# Reading a minibinder interface on an ArsR/SmtB family transcription factor

The starting design is a helical minibinder of 91 residues that sits with its first, third and fourth helices against the target, a metalloregulator of the ArsR/SmtB family of transcription factors. All structures and binding effects described here are computed, and none is measured.

Target sequence: MAAKQKSFNMERFFQALGDNTRLRLLNLMGDQELCVCYFVEILGQSQPKISRHLAYLRNAGIVTARRDGKWMHYRIVMPPNEGAAQVLQQMLQWFKEEKTMQADRAKLTKACCMPEKFGTLQGVPLPTPVNSFPILASR

Starting binder: EEEEDFNDFDYEGIFEALFEALEDLEENGKIDFKDIAKIAKEELGISSKSLLKLVRVMYKIFKRDLEEEDDEEARMDLKLLRALIKVLENQ

The predicted pose of the binder on its target:
């Protein structure tokens, strides 16, 4: 099939956002890059299921993956469409006021500060800050 | 024995191939499981025997998860994994 490798697809974008697990993944990423291990620990779902949702988000152009040895890290990227980027940014601002999303971020903070209490996170690289919306970040 | 032969990136590569096949089906009404298996073997660098073993493990995990929380995306992925298993068994 001829390439759609760079074209933005609005339907695919909104379809990717239409799942509660994927919204929780985006909330946890926010302005940072995370190892898959954190998603598994915080969401309590199997790693293959988490990886499937991350692949769906990546195929929609919403996240990107980076390999670091045996660790896979994910972060939000600015969609090439300016309207989609604004929707995504506003959605993340909305999540800051949602109690379930706040609870997930609180778990992430606890896991990062006390990794010894999470046996599966021993030796896992810490989240690192990123600027997923460099064109829009000054606003 | 080496219990760590299948790490995170092996799962990711297989799911990317499955997701691309699903997108092709949704867009064009066709799917080529032989291309998926060939790409996974060549791009992932693992034997057909190891790939089949990995996909069978993934199938069992997804089937268990579906019994606990049923959704349409999971059912489609399970169907695709089963189809991939059959293609690999015939190679």
């Amino acid at each position: 099939m001829a390439a759609k490798q760079k074209s933005f697809n609005m339907e695919r974008f909104f379809q990717a956002l239409g799942d509660n697990t994927r919204l929780r993944l985006l909330n946890l990423m926010g302005d940072q890059e995370l190892c898959v291990c954190y998603f598994v620990e915080i969401l309590g779902q199997s790693q293959p299921k988490i990886s499937r949702h991350l692949a769906y988000l990546r195929n929609a152009g919403i996240v990107t993956a980076r390999r670091d040895g045996k660790w896979m890290h994910y972060r939000i990227v600015m969609p090439p469409n300016e309207g989609a980027a604004q929707v995504l940014q506003q959605m993340l601002q909305w999540f800051k006021e949602e109690k379930t999303m706040q609870a997930d971020r609180a778990k992430l903070t606890k896991a990062c500060c006390m990794p010894e209490k999470f046996g599966t996170l021993q030796g896992v690289p810490l989240p690192t800050p990123v600027n997923s919306f460099p064109i829009l970040a000054s606003r | 024995e080496e219990e760590e032969d299948f790490n995170d990136f092996d799962y990711e590569g297989i799911f990317e191939a499955l997701f691309e096949a699903l997108e092709d089906l949704e867009e064009n009404g066709k799917i080529d499981f032989k291309d998926i298996a060939k790409i996974a073997k060549e791009e992932l660098g693992i034997s057909s025997k190891s790939l089949l073993k990995l996909v069978r493990v993934m199938y069992k995990i997804f089937k268990r998860d579906l019994e606990e929380e049923d959704d349409e995306e999971a059912r489609m992925d399970l169907k695709l994994l089963r189809a991939l298993i059959k293609v690999l068994e015939n190679q």

The binder's first helix lays Tyr11, Phe15 and Phe19 along the target helix that carries Pro48, Arg52 and Tyr56. From the third helix, binder Ile61 and Phe62 also meet target Pro48, while the fourth offers Glu73 and Asp77 to target Arg52.

Each mutant is compared with the parent sequence, meaning the best design so far. Substitutions are always in the binder, and target residues are marked as such.

## Asn28 to Trp, Glu73 to Ala

Problem: What follows from enlarging Asn28 to Trp while trimming Glu73 to Ala?

Solution: The mutant ranks worse, and its placement on the target is uncertain. Asn28 has no steady contact. Glu73, though near the like-charged target Asp19, forms salt bridges with target Arg22 and Arg52 and rests against target Tyr56. Alanine cannot form those bridges, a plausible cost, but Trp28 may contribute too.

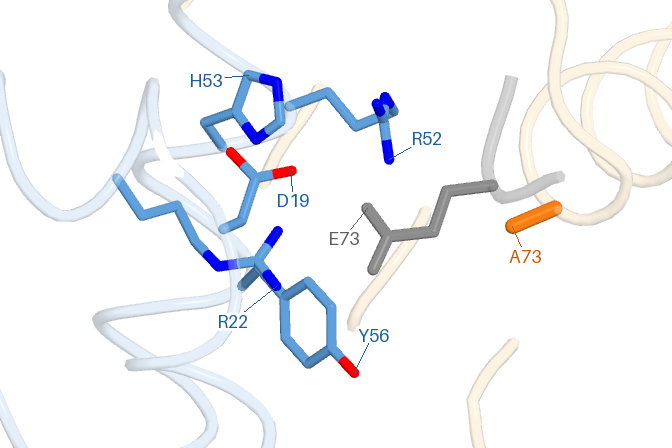
Glu73 to Ala overlaid on the parent pose near target Arg22, Arg52 and Tyr56, with the old side chain gray, the new one orange and target residues blue. These views use one predicted model apiece and draw its polar contacts as dashes; some don't hold up in repeat predictions, and the text doesn't count them.

## Glu12 to Asp, Glu73 to Arg

Problem: How does the complex respond to Asp at 12 and Arg at 73?

Solution: The pair is predicted to destabilize it, leaving no reliable pose. Glu12 hydrogen-bonds to target Ser51 and Tyr74, which the shorter aspartate may struggle to reach. Arg73 would bring positive charge toward two target arginines.

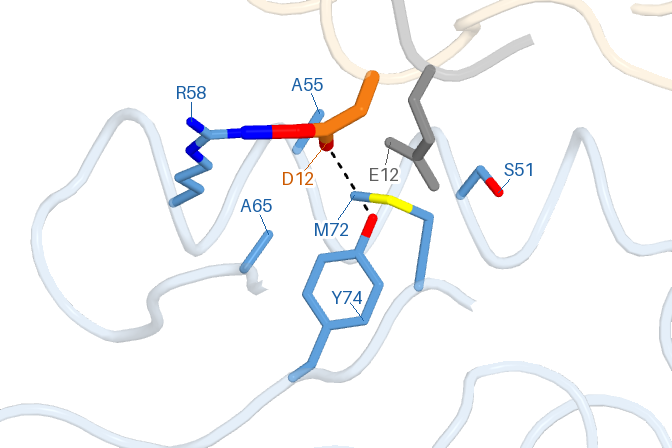
Glu12 to Asp, with target Ser51, Arg58 and Tyr74.

## Phe19 to Arg

Problem: Can arginine stand in for Phe19?

Solution: This mutant underperforms in silico and cannot be placed with confidence. Phe19 lies against target Ala55, Tyr56 and Asn59. A long cation probably suits this arginine-rich target helix poorly.

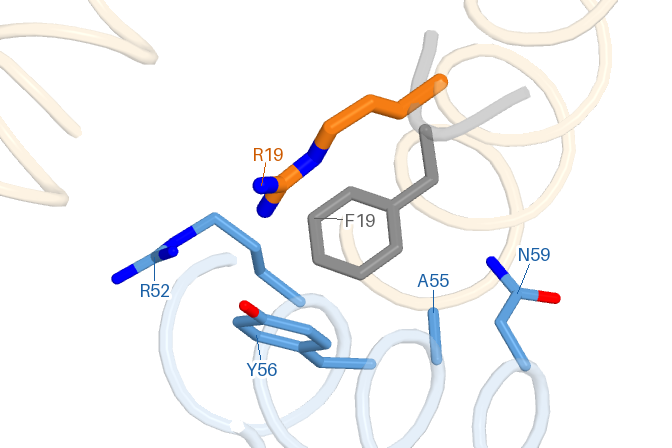
Phe19 to Arg overlaid on the parent pose, with target Ala55, Tyr56 and Asn59.

## Glu12 to Arg, Asp65 to Glu

Problem: What happens when Glu12 becomes Arg and Asp65 becomes Glu?

Solution: The design ranks worse, with its docking unresolved. Both positions make hydrogen bonds in the parent, Glu12 to target Ser51 and Tyr74, and Asp65 to target Ser46. Either the charge reversal or the added length could disrupt them.

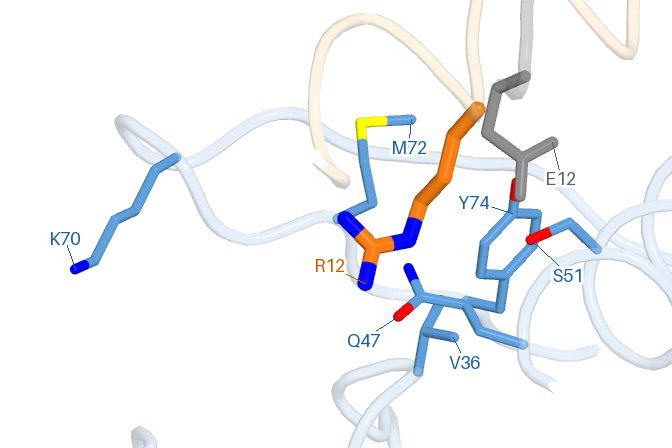
Glu12 to Arg overlaid on the parent pose, with target Ser51, Met72 and Tyr74.

## Phe19 to Ser

Problem: What does a small polar serine do in place of Phe19?

Solution: It ranks about level with the parent sequence, which is kept. The ring's packing gives way to a hydrogen bond with the backbone of target Ala55. The ring thus seems dispensable, suggesting that arginine's trouble here comes from its own charge or shape.

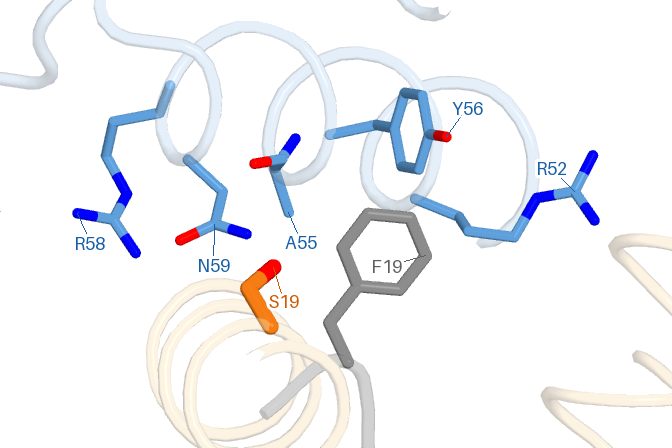
Phe19 to Ser, with target Ala55, Tyr56 and Asn59.

## Glu23 to His, Ile61 to His

Problem: How do histidines fare at both 23 and 61?

Solution: They are predicted to destabilize the complex, and no dependable pose emerges. Glu23 loses the charge it needs for its salt bridge with target Arg12, and a polar ring replaces the hydrophobic Ile61 beside target Pro48. Either could be responsible.

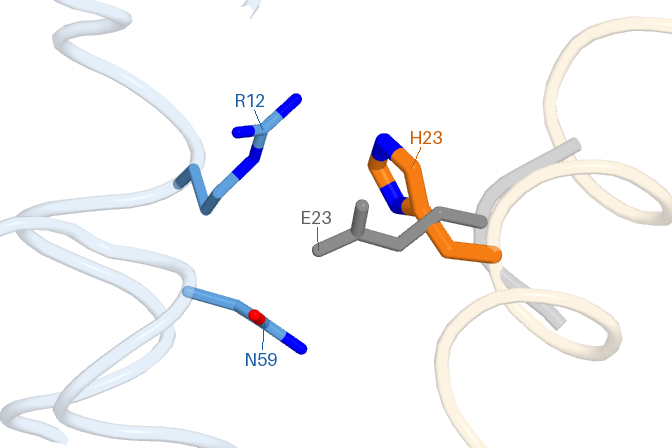
Glu23 to His overlaid on the parent pose, with target Arg12 and Asn59.

## Asn28 to Phe, Ile61 to Leu, Glu73 to Ile

Problem: What is the effect of this hydrophobic trio, Phe28, Leu61 and Ile73?

Solution: The mutant underperforms in silico, with an uncertain binding mode. Leucine could plausibly still cover target Pro48, whereas Ile73 cannot form salt bridges with target Arg22 and Arg52. That makes position 73 a suspect, though it is not isolated.

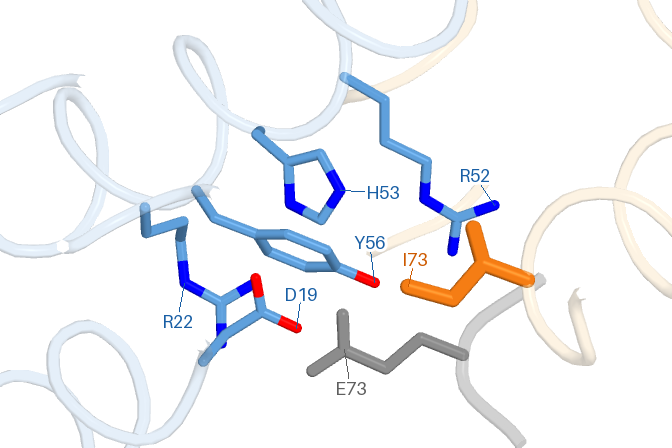
Glu73 to Ile, with target Arg22, Arg52 and Tyr56.

## Asp65 to Leu, Glu73 to Trp

Problem: Do Leu65 and Trp73 suit the places of these two acids?

Solution: Together they rank worse, and the binder's position is in doubt. Leucine's side chain cannot hydrogen-bond to target Ser46. Tryptophan might stack against target Tyr56, but it offers the neighboring target arginines no countercharge.

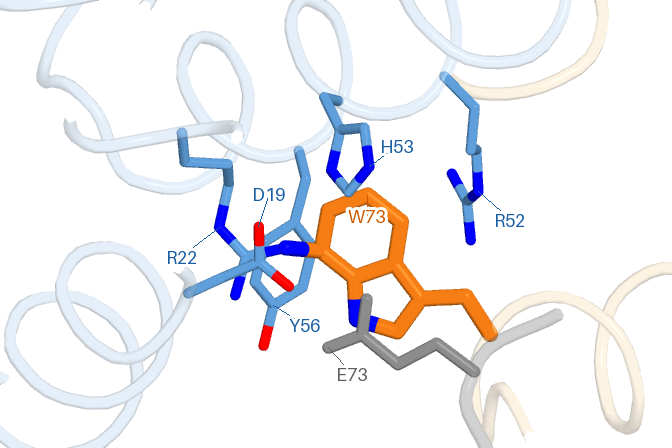
Glu73 to Trp, with target Arg22, Arg52 and Tyr56.

## Phe19 to Arg, Asp24 to Glu

Problem: How does Arg19 behave when paired with Glu24?

Solution: The combination is predicted to destabilize the complex and gives no trustworthy pose. Asp24 only grazes target Met1, so the likelier cause is Arg19, which already underperforms alone.

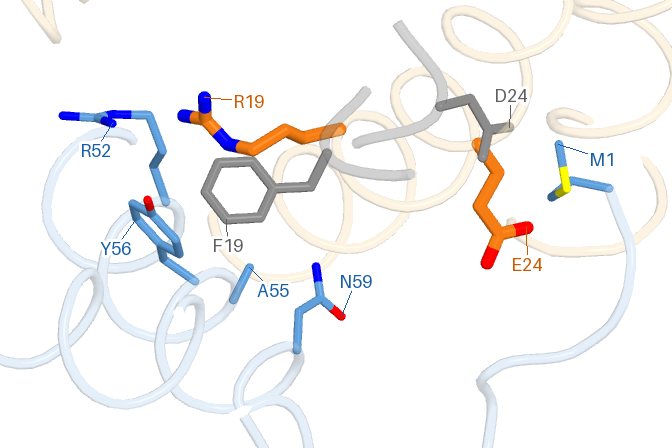
Phe19 to Arg and Asp24 to Glu overlaid on the parent pose, with target Met1, Ala55, Tyr56 and Asn59.

## Asp77 to Asn

Problem: What changes when Asp77 becomes its neutral amide, Asn?

Solution: The mutant ranks worse and cannot be docked reliably. Asp77 lies against target Arg52 and forms a salt bridge with it. Asparagine is nearly the same size, so this single substitution points to the charge as what matters.

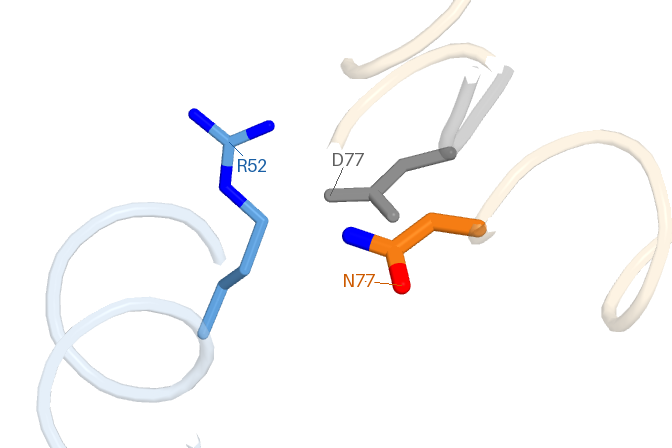
Asp77 to Asn, with target Arg52.

## Glu23 to Lys, Glu73 to Asp

Problem: What comes of reversing Glu23 to Lys and shortening Glu73 to Asp?

Solution: In silico the pair underperforms, with no clear pose. Lysine would repel target Arg12, the salt-bridge partner of Glu23. Asp73 keeps its charge but may not span target Arg22 and Arg52. The two effects cannot be separated.

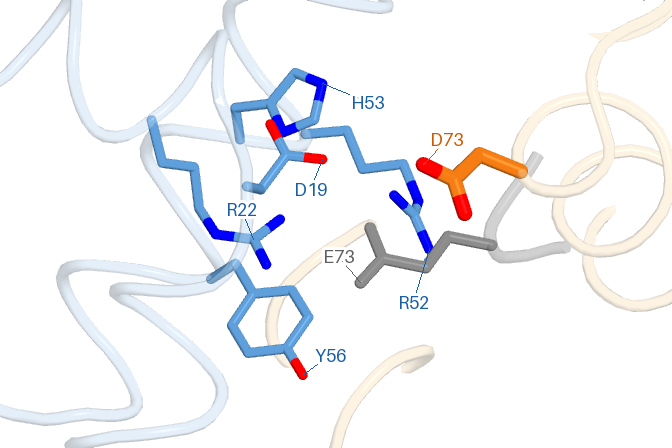
Glu73 to Asp, with target Arg22, Arg52 and Tyr56.

## Glu27 to Pro

Problem: What does proline do in place of Glu27 in the first helix?

Solution: The ranking is essentially unchanged, and the parent sequence stays. Neither residue touches the target steadily. Elsewhere, Glu23 gains a hydrogen bond to target Asn59 and Glu69 loses its salt bridge with target Lys49. Proline often disrupts helices, but may be tolerated this near a helix end.

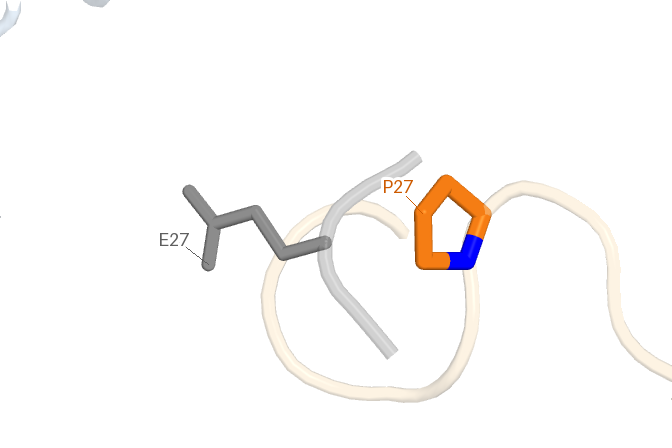
Glu27 to Pro, with the old binder overlaid on the new pose and no target residue near enough to draw.

## Phe15 to Arg

Problem: How does arginine fare in place of Phe15?

Solution: It is predicted to destabilize the complex, and the pose becomes unreliable. Phe15 nestles against target Pro48 and Arg52. The substitution removes that aromatic surface and probably sets two positive charges side by side.

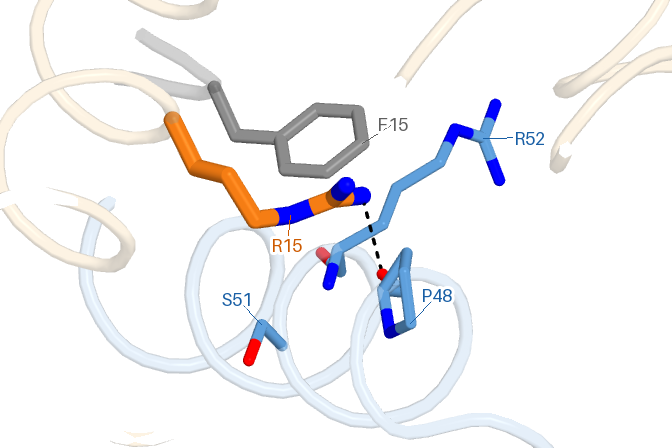
Phe15 to Arg, with target Pro48, Ser51 and Arg52.

## Tyr11 to Trp

Problem: Does the site at Tyr11 accept the larger ring of Trp?

Solution: This mutant ranks worse, with no settled placement. Tyr11 rests on target Pro48. Aromatic rings generally pair well with proline, so tryptophan's bulk or the missing hydroxyl may be the issue.

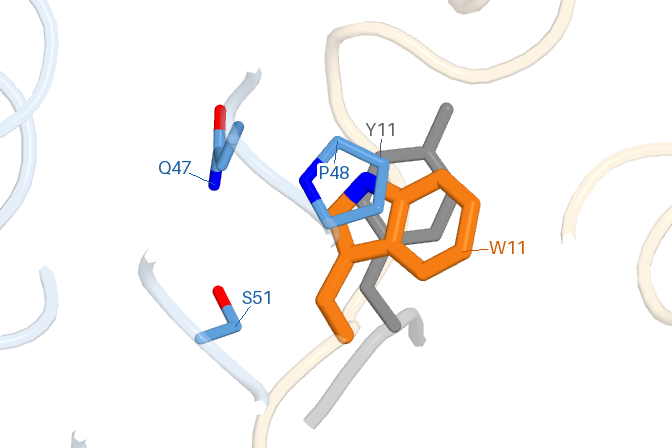
Tyr11 to Trp, with target Gln47, Pro48 and Ser51.

## Gly13 to Ile

Problem: What follows when Gly13 in the first helix becomes Ile?

Solution: The mutant outperforms its parent in silico and becomes the parent sequence. Neither residue contacts the target steadily, but Asp8 now meets target Val36 and Met72, and Glu23 meets target Lys6. Glycine makes helices flexible, so isoleucine may act indirectly by firming up this one.

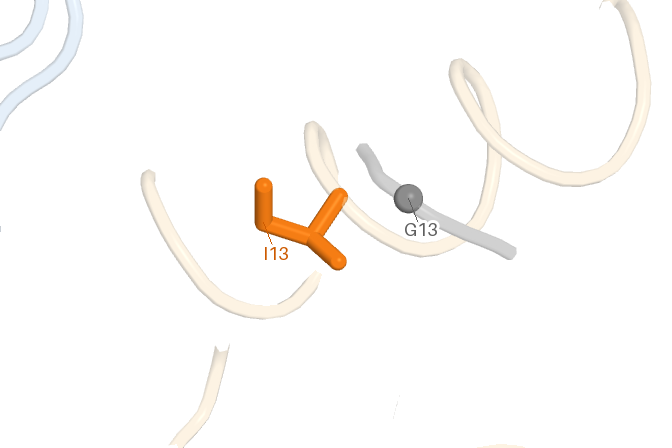
Gly13 to Ile, with no target residue near enough to draw.

## Glu12 to Gln, Ala74 to Asn

Problem: How do two amides, Gln12 and Asn74, affect the complex?

Solution: They are predicted to stabilize it greatly, and both are carried forward. In this parent, Glu12 touches target Met72 and Tyr74 and hydrogen-bonds to the latter. Gln12 keeps that bond, adds others to target Arg58 and the backbone of target Ser51, and lies against target Ala55. An amide can donate as well as accept hydrogen bonds, which may explain this fit.

Asp8 meanwhile trades its hydrogen bond to target Gln47 for bonds to target Ser51 and Tyr74, and Phe15 loses contact with target Pro48 and Ser51. Binder position 74 only brushes target Arg52 before and after, so Gln12 is the likelier contributor, though it is not tested alone.

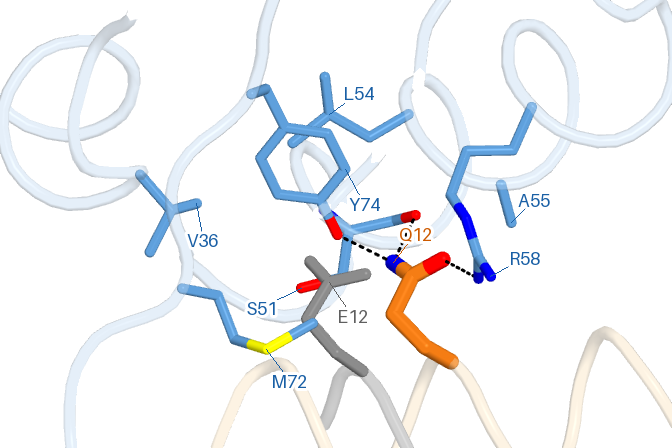
Glu12 to Gln, with target Ser51, Ala55, Arg58 and Tyr74.

## Glu1 to Ser, Glu16 to Asn, Asn74 to Ala

Problem: What results from introducing Ser1 and Asn16 while returning Asn74 to Ala?

Solution: The mutant ranks better and becomes the parent sequence. The salt bridge from Glu16 to target Arg58 becomes a hydrogen bond from Asn16. Position 1 has no steady contact, and Ala74 still just skims target Arg52. These contacts do not explain the gain, but Asn74 appears unnecessary.

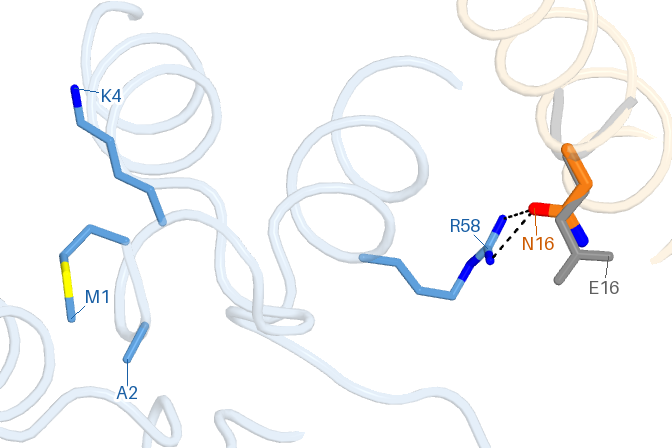
Glu16 to Asn, with target Lys4 and Arg58.

## Asp10 to Ser

Problem: What happens when serine replaces Asp10 in the first helix?

Solution: The design ranks far worse. Asp10 has no steady target contact, and Ser10 only grazes target Lys70. Yet the pose shifts, bringing Asp65 against target Lys49 and Glu73 near the like-charged target Asp19. Aspartate may support the start of the helix, though the contacts leave the size of the loss unexplained.

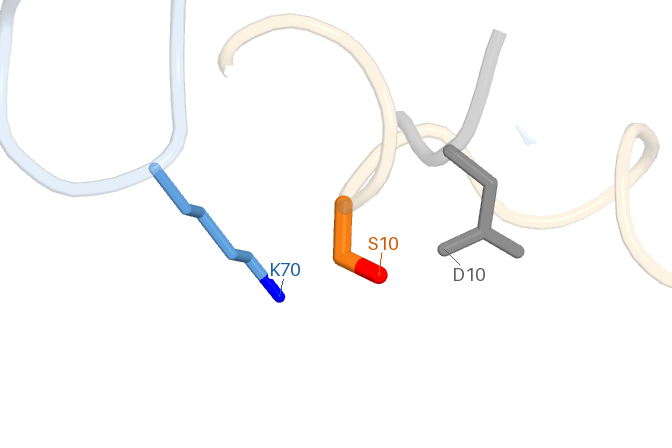
Asp10 to Ser, with the old binder overlaid on the new pose and target Lys70 drawn.

## Val57 to Trp

Problem: What does a bulky Trp do in place of Val57 in the third helix?

Solution: It performs about the same in silico and is not carried forward. Valine has no steady target contact, and tryptophan makes only a glancing one with target Pro48, apparently too little to matter.

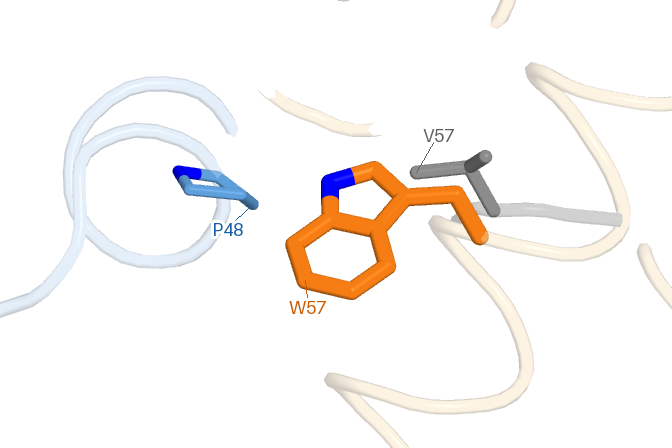
Val57 to Trp, with target Pro48.

## The resulting design

The best design carries Glu1 to Ser, Glu12 to Gln, Gly13 to Ile and Glu16 to Asn. It ranks far better than the start, and its interface is predicted with confidence.

Final binder: SEEEDFNDFDYQIIFNALFEALEDLEENGKIDFKDIAKIAKEELGISSKSLLKLVRVMYKIFKRDLEEEDDEEARMDLKLLRALIKVLENQ

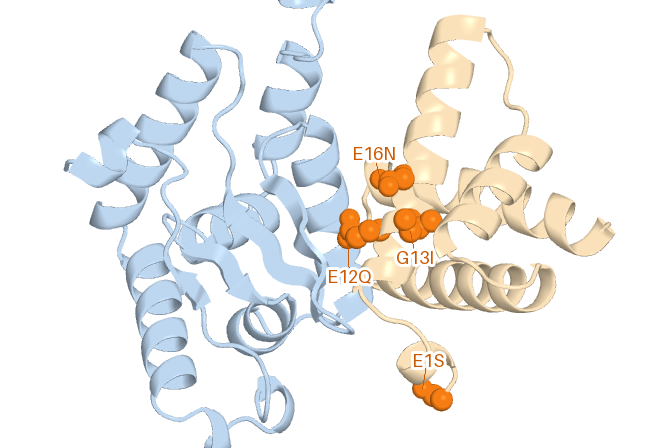
The whole final complex, with the target pale blue, the binder pale orange and side chains that differ from the start as orange spheres.

## What this target wants

The predictions favor a hydrophobic core, with binder Tyr11, Ile61 and Phe62 around target Pro48, and Phe15 against target Arg52 and Ala55. Position 19 accepts phenylalanine or serine.

Beside this core they favor hydrogen bonding, with Asp8 reaching target Ser51 and Tyr74, Gln12 reaching those two and target Arg58, and Asn16 also meeting target Arg58. Binder Phe9 adds packing against target Arg67 and Met72.

The best model also answers the target's positive charges with acids: Asp71, Glu73 and Asp77 at target Arg52, Glu73 also at target Arg22, and Glu69 at target Lys49. The evidence is cleanest for Asp77, since Glu73 is only ever changed alongside other residues.

Away from direct contact, the predictions favor Ile13 over glycine and Asp10 over serine. They argue against arginine at 15 or 19, tryptophan at 11, and neutralizing Asp77.